# Mutating a helical minibinder against PTGES3L

The target was the putative protein PTGES3L from Boreoeutheria, possibly a single domain of it: MERQPARTLWYDRPKYVFMEFCVEDSTDVSVLIEDHRVVFSCRNGDGVELYNEIEFYAKVNSKDSQDKRSGRSITCFVRKWKEKVAWPRLTKEDIKPVWLSVDFDNWRDWEGDDEVELAQVEHYAEDDSDS

The starting binder was a 66-residue minibinder: NKEEYELIEEIEDLKEQIEAIRKVLEELAKDNSEEGRKYKKMQKRRLERLEKMLKEKEEELKKLQQ

A model of the two together, with the target as the first chain:
């Protein structure tokens, strides 16, 4: 079984780490968020199996984490166990996979952004009714 | 007191974050790709803000201990 990773974007906020698996027209989507890792799999629009396993930089609260699918990607809202701790990288290992990049369009400094963070999570929760 | 303990914990958390970012910047020093340069810029900005916050929290703690 030969599976390739989906391109993955990430950034963090005081309470959440946001991840995006960049797969259009996905099927057979499976997202498993655990306290120390996330496992993602799906089939893309060409029927190719995609698979990612990412061990997190630090512990997360898997029960307060969620994922949300759109036609363009799958987004994870991963609740940090310890809030207000900046993650210098997504992964526990300091080796950066070539498929993993920072979401520079959504990166910003933290101070004053708690309100935006909550609104973004609530917005995705409203869209969850489509799944 | 409780306010003092909370501030001490915040200061320790800031110091840990600052150290982690400094290590990332050391690794990024050899990455000259466009993505690497953007990431270095992001981390430098975050480091500057955290160092400022650390200084402010340390001054606040000093006042509480007088």
């Amino acid at each position: 079984m030969e599976r390739q990773p989906a391109r993955t974007l990430w950034y963090d906020r005081p309470k959440y780490v946001f991840m995006e698996f960049c797969v259009e027209d996905s099927t057979d989507v499976s997202v498993l968020i655990e306290d120390h890792r996330v496992v993602f799999s799906c089939r893309n629009g060409d029927g190719v199996e995609l698979y990612n396993e990412i061990e997190f930089y630090a512990k997360v609260n898997s029960k307060d984490s969620q994922d949300k699918r759109s036609g363009r990607s799958i987004t994870c809202f991963v609740r940090k166990w310890k809030e207000k701790v900046a993650w210098p990288r997504l992964t526990k290992e300091d080796i950066k996979p070539v498929w993993l990049s920072v979401d520079f369009d959504n990166w910003r400094d933290w101070e004053g952004d708690d309100e935006v963070e909550l609104a973004q999570v609530e917005h995705y929760a409203e869209d969850d009714s489509d799944s | 007191n409780k306010e003092e303990y909370e501030l001490i914990e915040e200061i320790e958390d800031l110091k840990e974050q600052i150290e982690a970012i400094r290590k990332v910047l050391e690794e990024l020093a050899k990455d000259n790709s466009e993505e690497g340069r953007k990431y270095k810029k992001m981390q430098k900005r975050r480091l500057e803000r955290l160092e400022k916050m650390l200084k402010e929290k340390e001054e606040e703690l000093k006042k509480l201990q007088q």

The site consisted largely of target loops, including K82 to P88 and W107 to W110, together with strand residues D12, S101 and V102 and the helical F104. The binder's first helix lay along target V85, A86 and P88, while its second reached V102, F104, both tryptophans and the acidic D12 and D109. All structures were computed, and every effect on binding is a prediction drawn from them, not a measurement.

Each candidate was compared with the parent sequence, meaning the best design up to that point. Mutations always refer to the binder.

## Y39D and R46V

This pair of second-helix mutations was predicted to impair binding, and the candidate could not be placed confidently on the target. Binder Y39 had touched target V102 and hydrogen-bonded to the P88 backbone, while R46 had formed a salt bridge with target D12 and lain against W107 and W110. The shorter replacements probably could not span those distances.

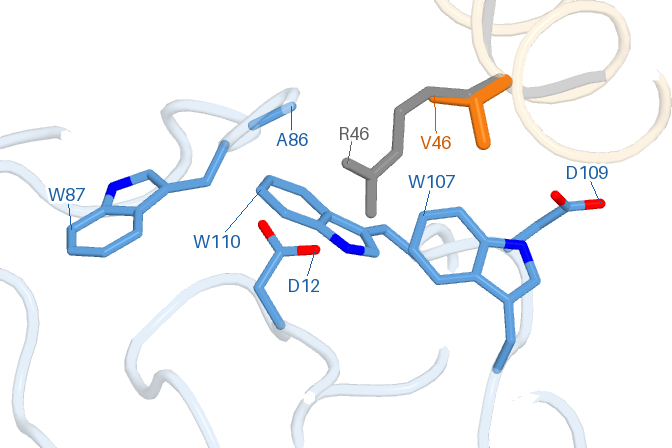
R46V overlaid on the parent's pose near target D12, W107 and W110, with the old side chain gray, the new one orange and target residues blue. The close-ups each come from a single predicted structure, whose polar contacts are dashed; the text follows the consensus of the predictions, so the two can differ.

## E35Q and R45M

Predicted binding was weaker with E35Q and R45M, and no reliable pose emerged. On the second helix, E35 had paired with target K96 and R45 with target D109. Neutral side chains cannot form these salt bridges, although the cost of each loss could not be separated.

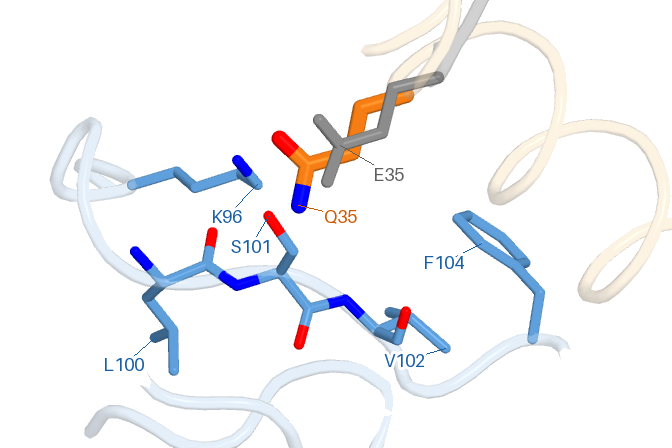
E35Q overlaid on the parent's pose beside target K96, S101 and F104.

## K38P and R46Y

Together, K38P and R46Y were predicted to destabilize the complex, whose geometry became uncertain. Binder K38 had rested on target F104, and a proline here would tend to distort the second helix. Tyrosine at 46 also lacked the charge that had complemented target D12.

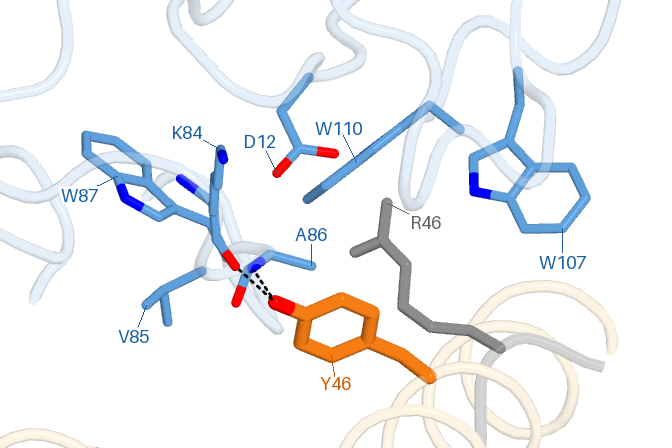
R46Y with target D12, A86, W87, W107 and W110.

## Y39V and Q43W

The combination of Y39V and Q43W was expected to reduce affinity and gave no dependable binding mode. Both original residues had hydrogen-bonded to the backbone of target P88. Valine has no side-chain donor, and the bulky tryptophan may have been unable to aim its own at that backbone.

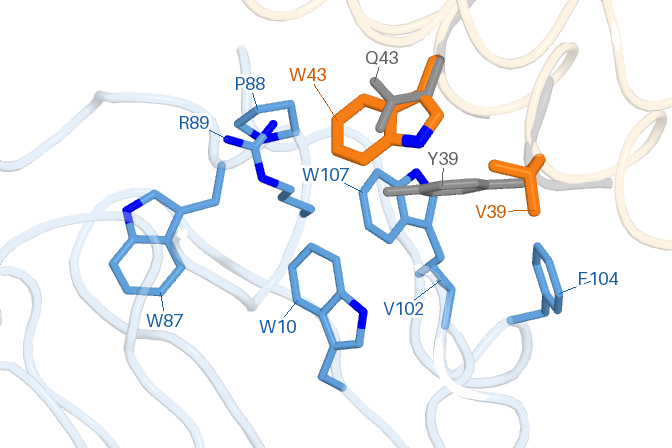
Y39V and Q43W among target W87, P88, V102 and W107.

## I21F, Q43Y and L50F

Introducing I21F, Q43Y and L50F was predicted to improve binding greatly. Neither I21, on the first helix, nor L50, on the second, had made steady contact with the target. F21 now packed against target A86, W87 and P88, and F50 against A86 and W110. Y43 preserved the hydrogen bond to the P88 backbone and added contact with W107.

Nearby, binder Y39 gained a bond to the target V102 backbone. R46 exchanged its bond to the W87 backbone for one to that of D12, left A86 and approached the like-charged target R13. The larger rings probably covered hydrophobic surface that had been out of reach, though none could be credited alone. This candidate became the parent sequence.

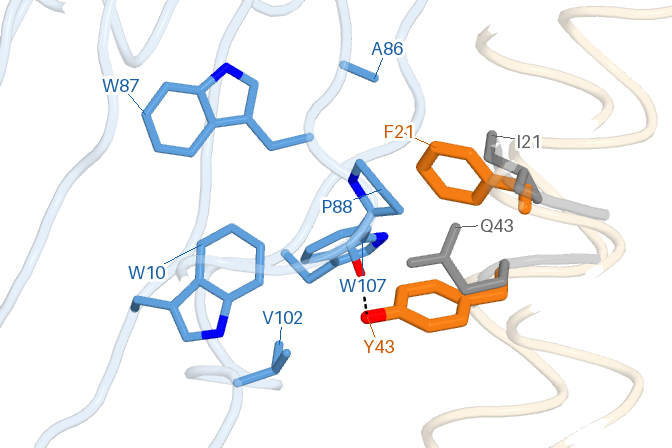
Q43Y and I21F with target A86, W87, P88 and W107.

## Q17N, K38R and Y39A

Predicted binding was essentially unchanged by Q17N, K38R and Y39A, so the parent was retained. N17 kept the hydrogen bond to the target A86 backbone, and R38 still lay on F104. A39 gave up the tyrosine's contacts with target K96 and V102 and only grazed F104. The ring therefore seemed dispensable here, unless gains such as binder V24 and Y43 meeting P88 concealed its loss.

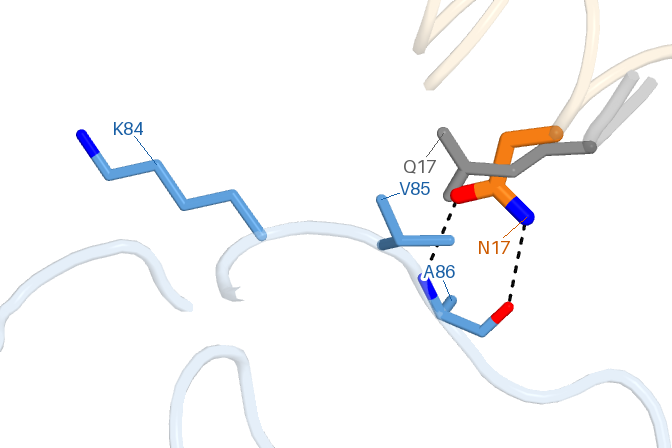
Q17N beside target K84, V85 and A86.

## E9Q, K23N and E27Q

The first-helix mutations E9Q, K23N and E27Q were predicted to impair binding. Q27 replaced a like-charge approach to target D94 with a hydrogen bond, but Q9 lost the salt bridge to target K82, and N23 lost a marginal contact with D94. The lost charges may have outweighed the relief of repulsion.

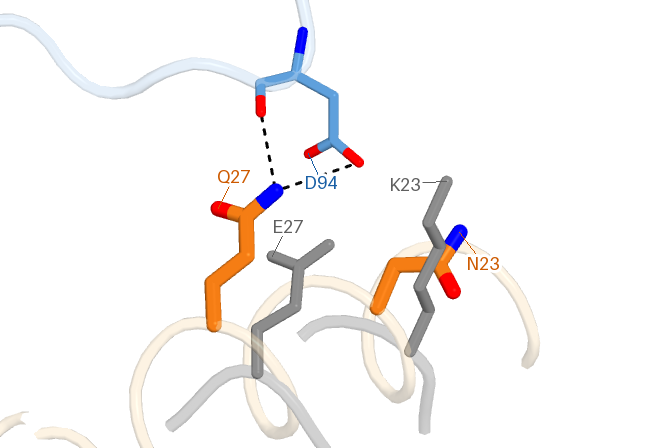
E27Q and K23N near target D94.

## E9Q, E27H and Y39F

With E9Q, E27H and Y39F, predicted binding was far weaker and the pose unresolved. Position 9 again lost the charge that had paired with target K82, histidine replaced the acid near D94, and F39 lacked the hydroxyl for bonding to the V102 backbone. Since alanine had been tolerated at 39, the missing hydroxyl alone was an unconvincing explanation.

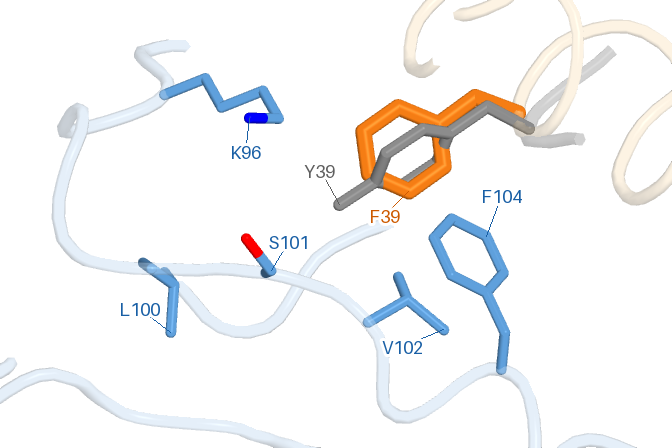
Y39F with target K96, V102 and F104.

## D13T and Q17N

D13T with Q17N was predicted to stabilize the complex. T13 traded a salt bridge with target K82 for packing on K84 and V85, and N17 hydrogen-bonded to the backbones of both K84 and A86. Binder E10 and E16 formed salt bridges with target K84 and K82, respectively, although E35 and Y39 lost contact with K96.

The first helix appeared to fit this loop more closely. Because Q17N had earlier appeared in a neutral candidate, the gain may have depended on T13. Both mutations were carried forward.

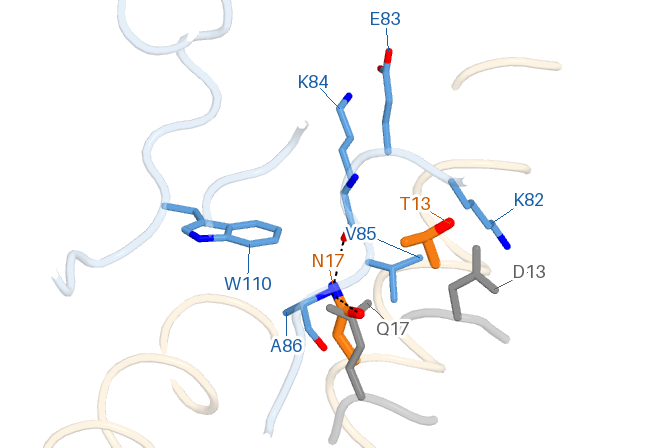
Q17N and D13T along target K82, K84, V85 and A86.

## Y43W, R45S and F50E

A large reduction in affinity was expected from Y43W, R45S and F50E, and the binder found no credible placement. Serine removed the charge facing target D109, and tryptophan disturbed a position that had bonded to the P88 backbone. Glutamate put a charge where F50 had covered target A86 and W110, plausibly a costly exchange.

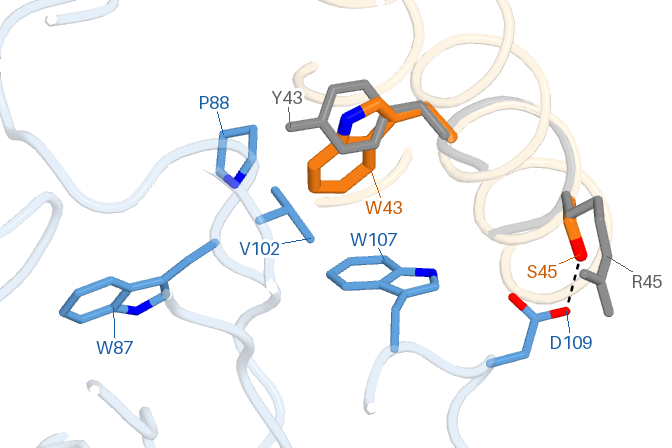
Y43W and R45S with target P88, W107 and D109.

## L28F, R45Y and R46E

This triple mutation was predicted to destabilize the complex severely. F28, on the first helix, made no lasting contact, while Y45 replaced the salt bridge to target D109 with a hydrogen bond and packing on D109 and W107. E46 still touched W107 but lost target D12, W110 and the R108 backbone. Reversing a charge beside the acidic D12 was the likeliest cause.

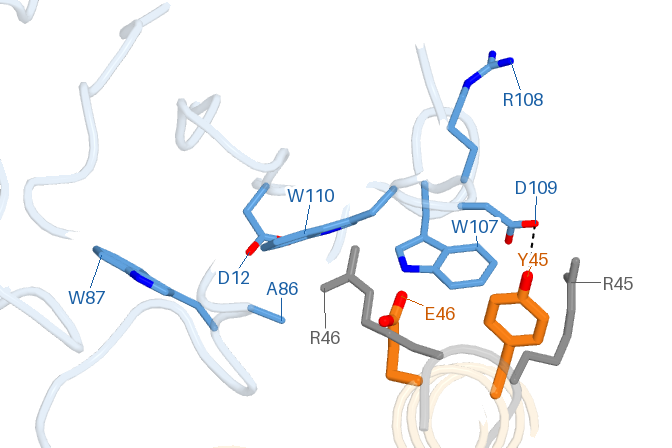
R46E and R45Y among target D12, W107, D109 and W110.

## T13D and F50Y

Predicted binding fell sharply with T13D and F50Y, leaving no trustworthy pose. Binder T13 had packed on target K84 and V85, and F50 on A86 and W110. Earlier parents had accommodated aspartate at 13, so suspicion fell on burying a hydroxyl at 50, although this was not tested alone.

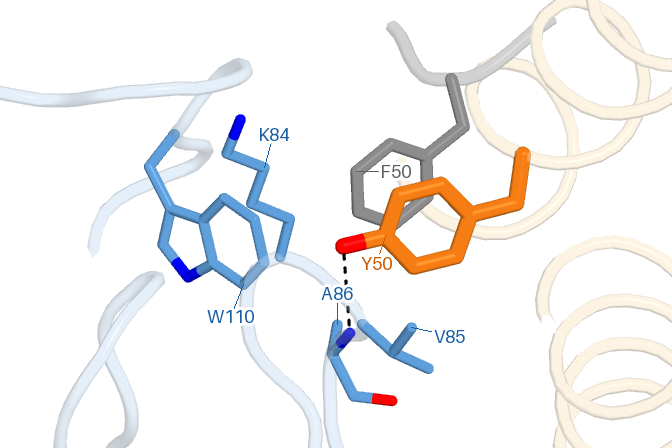
F50Y beside target A86 and W110.

## E16Y and K38Q

Affinity was expected to be enhanced by E16Y and K38Q. On the first helix, Y16 gave up the salt bridge to target K82 but hydrogen-bonded to Y57 and packed on V85. Q38 maintained contact with target F104, while binder R45 and R46 settled against D109 and R46 regained its bond to the D12 backbone. Tyrosine's combination of ring and hydroxyl offered a plausible, though unisolated, explanation. The candidate replaced the parent sequence.

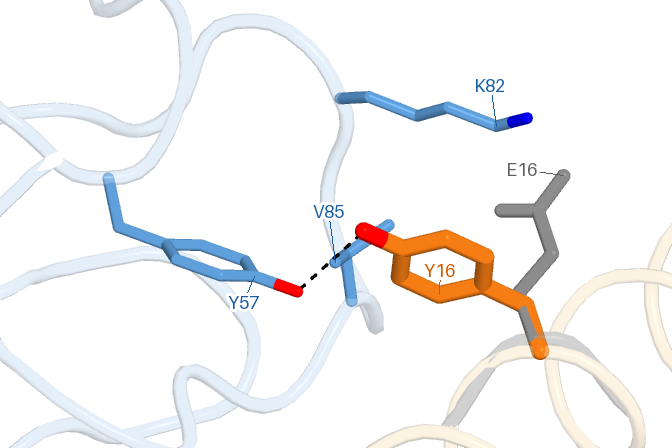
E16Y with target Y57, K82 and V85.

## A20I and R49M

A20I and R49M had no appreciable effect on predicted binding and were not kept. Both positions had only brushed the target; I20 now packed on P88 and M49 on W110. However, binder V24 lost P88, and F21 shifted from W87 to W107, suggesting that packing was redistributed with little net gain.

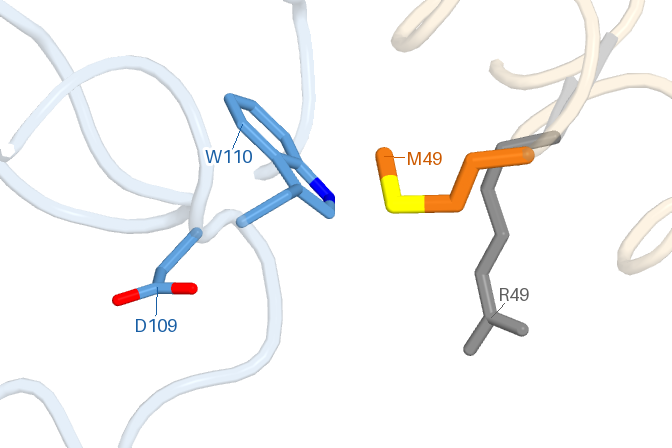
R49M near target D109 and W110.

## T13S, N17I and Y39K

The mutations T13S, N17I and Y39K were predicted to impair binding heavily, and the pose could not be established. Isoleucine could not reproduce N17's hydrogen bonds to the target K84 and A86 backbones, and serine offered less surface to V85. Lysine at 39 may also have been repelled by target K96.

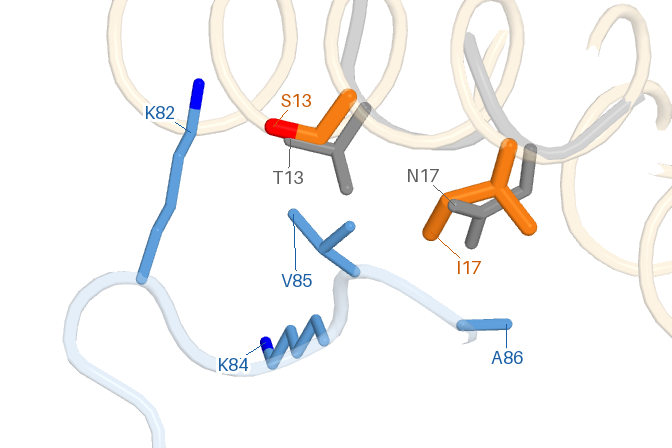
N17I and T13S overlaid on the parent's pose along target K84, V85 and A86.

## V24S and R45M

With V24S and R45M, the predicted stability of the complex stayed about level, and the parent stood. S24 retained only a slight contact with target P88, and M45 lost D109 altogether. Neither original contact appeared essential in this background, despite the earlier decline when R45M accompanied E35Q.

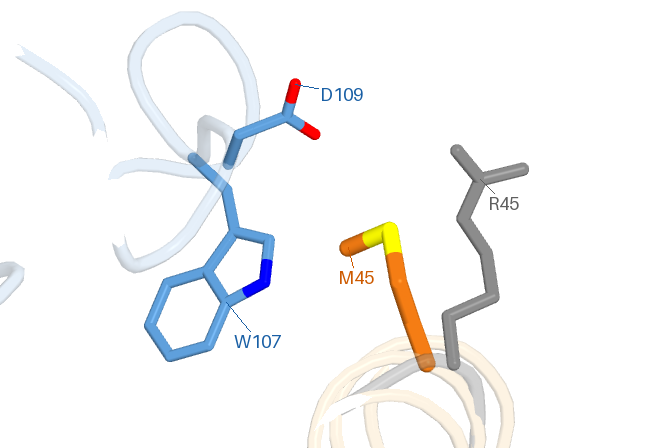
R45M near target W107 and D109.

## The resulting design

The best design carried D13T, E16Y, Q17N, I21F, K38Q, Q43Y and L50F: NKEEYELIEEIETLKYNIEAFRKVLEELAKDNSEEGRQYKKMYKRRLERFEKMLKEKEEELKKLQQ

Its interface was modelled with confidence, and its predicted binding was far stronger than that of the starting binder.

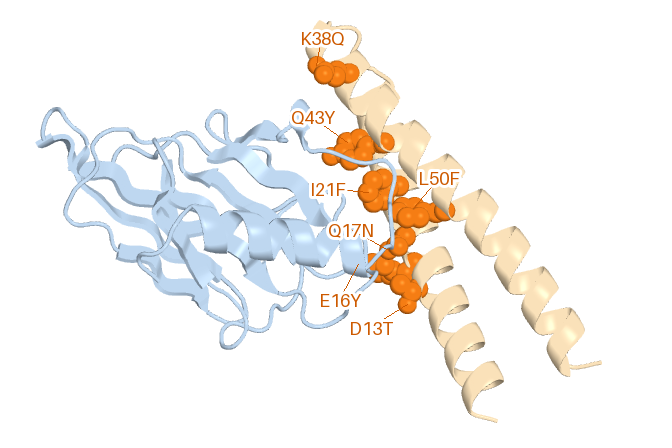
The final complex, with the target pale blue, the binder pale orange and side chains that differ from the start as orange spheres.

## What the target wants from a binder

The predictions favored aromatic coverage of target A86, W87, P88, W107 and W110, supplied jointly by binder F21, Y43 and F50, with M42 lying across V102, F104 and W107. Along the target's K84 to A86 segment, they favored compact polar residues, T13 for packing and N17 for backbone hydrogen bonds, with Y16 reaching target Y57. They also favored arginine at 46, where a long cationic side chain could pair with target D12 while resting on the tryptophans.

Binder positions 20, 24, 38, 45 and 49 were more permissive. Y39 made extensive contacts, yet alanine was tolerated there, whereas aspartate, valine, phenylalanine and lysine appeared only in candidates with weaker predicted binding.

The predictions argued against replacing R46, placing tryptophan at 43, putting a charge or hydroxyl at 50, removing the polar group at 17, neutralizing E9 or inserting proline into the second helix. Each of these cautions rested on mutations made in combination, so the individual contributions remained inferences.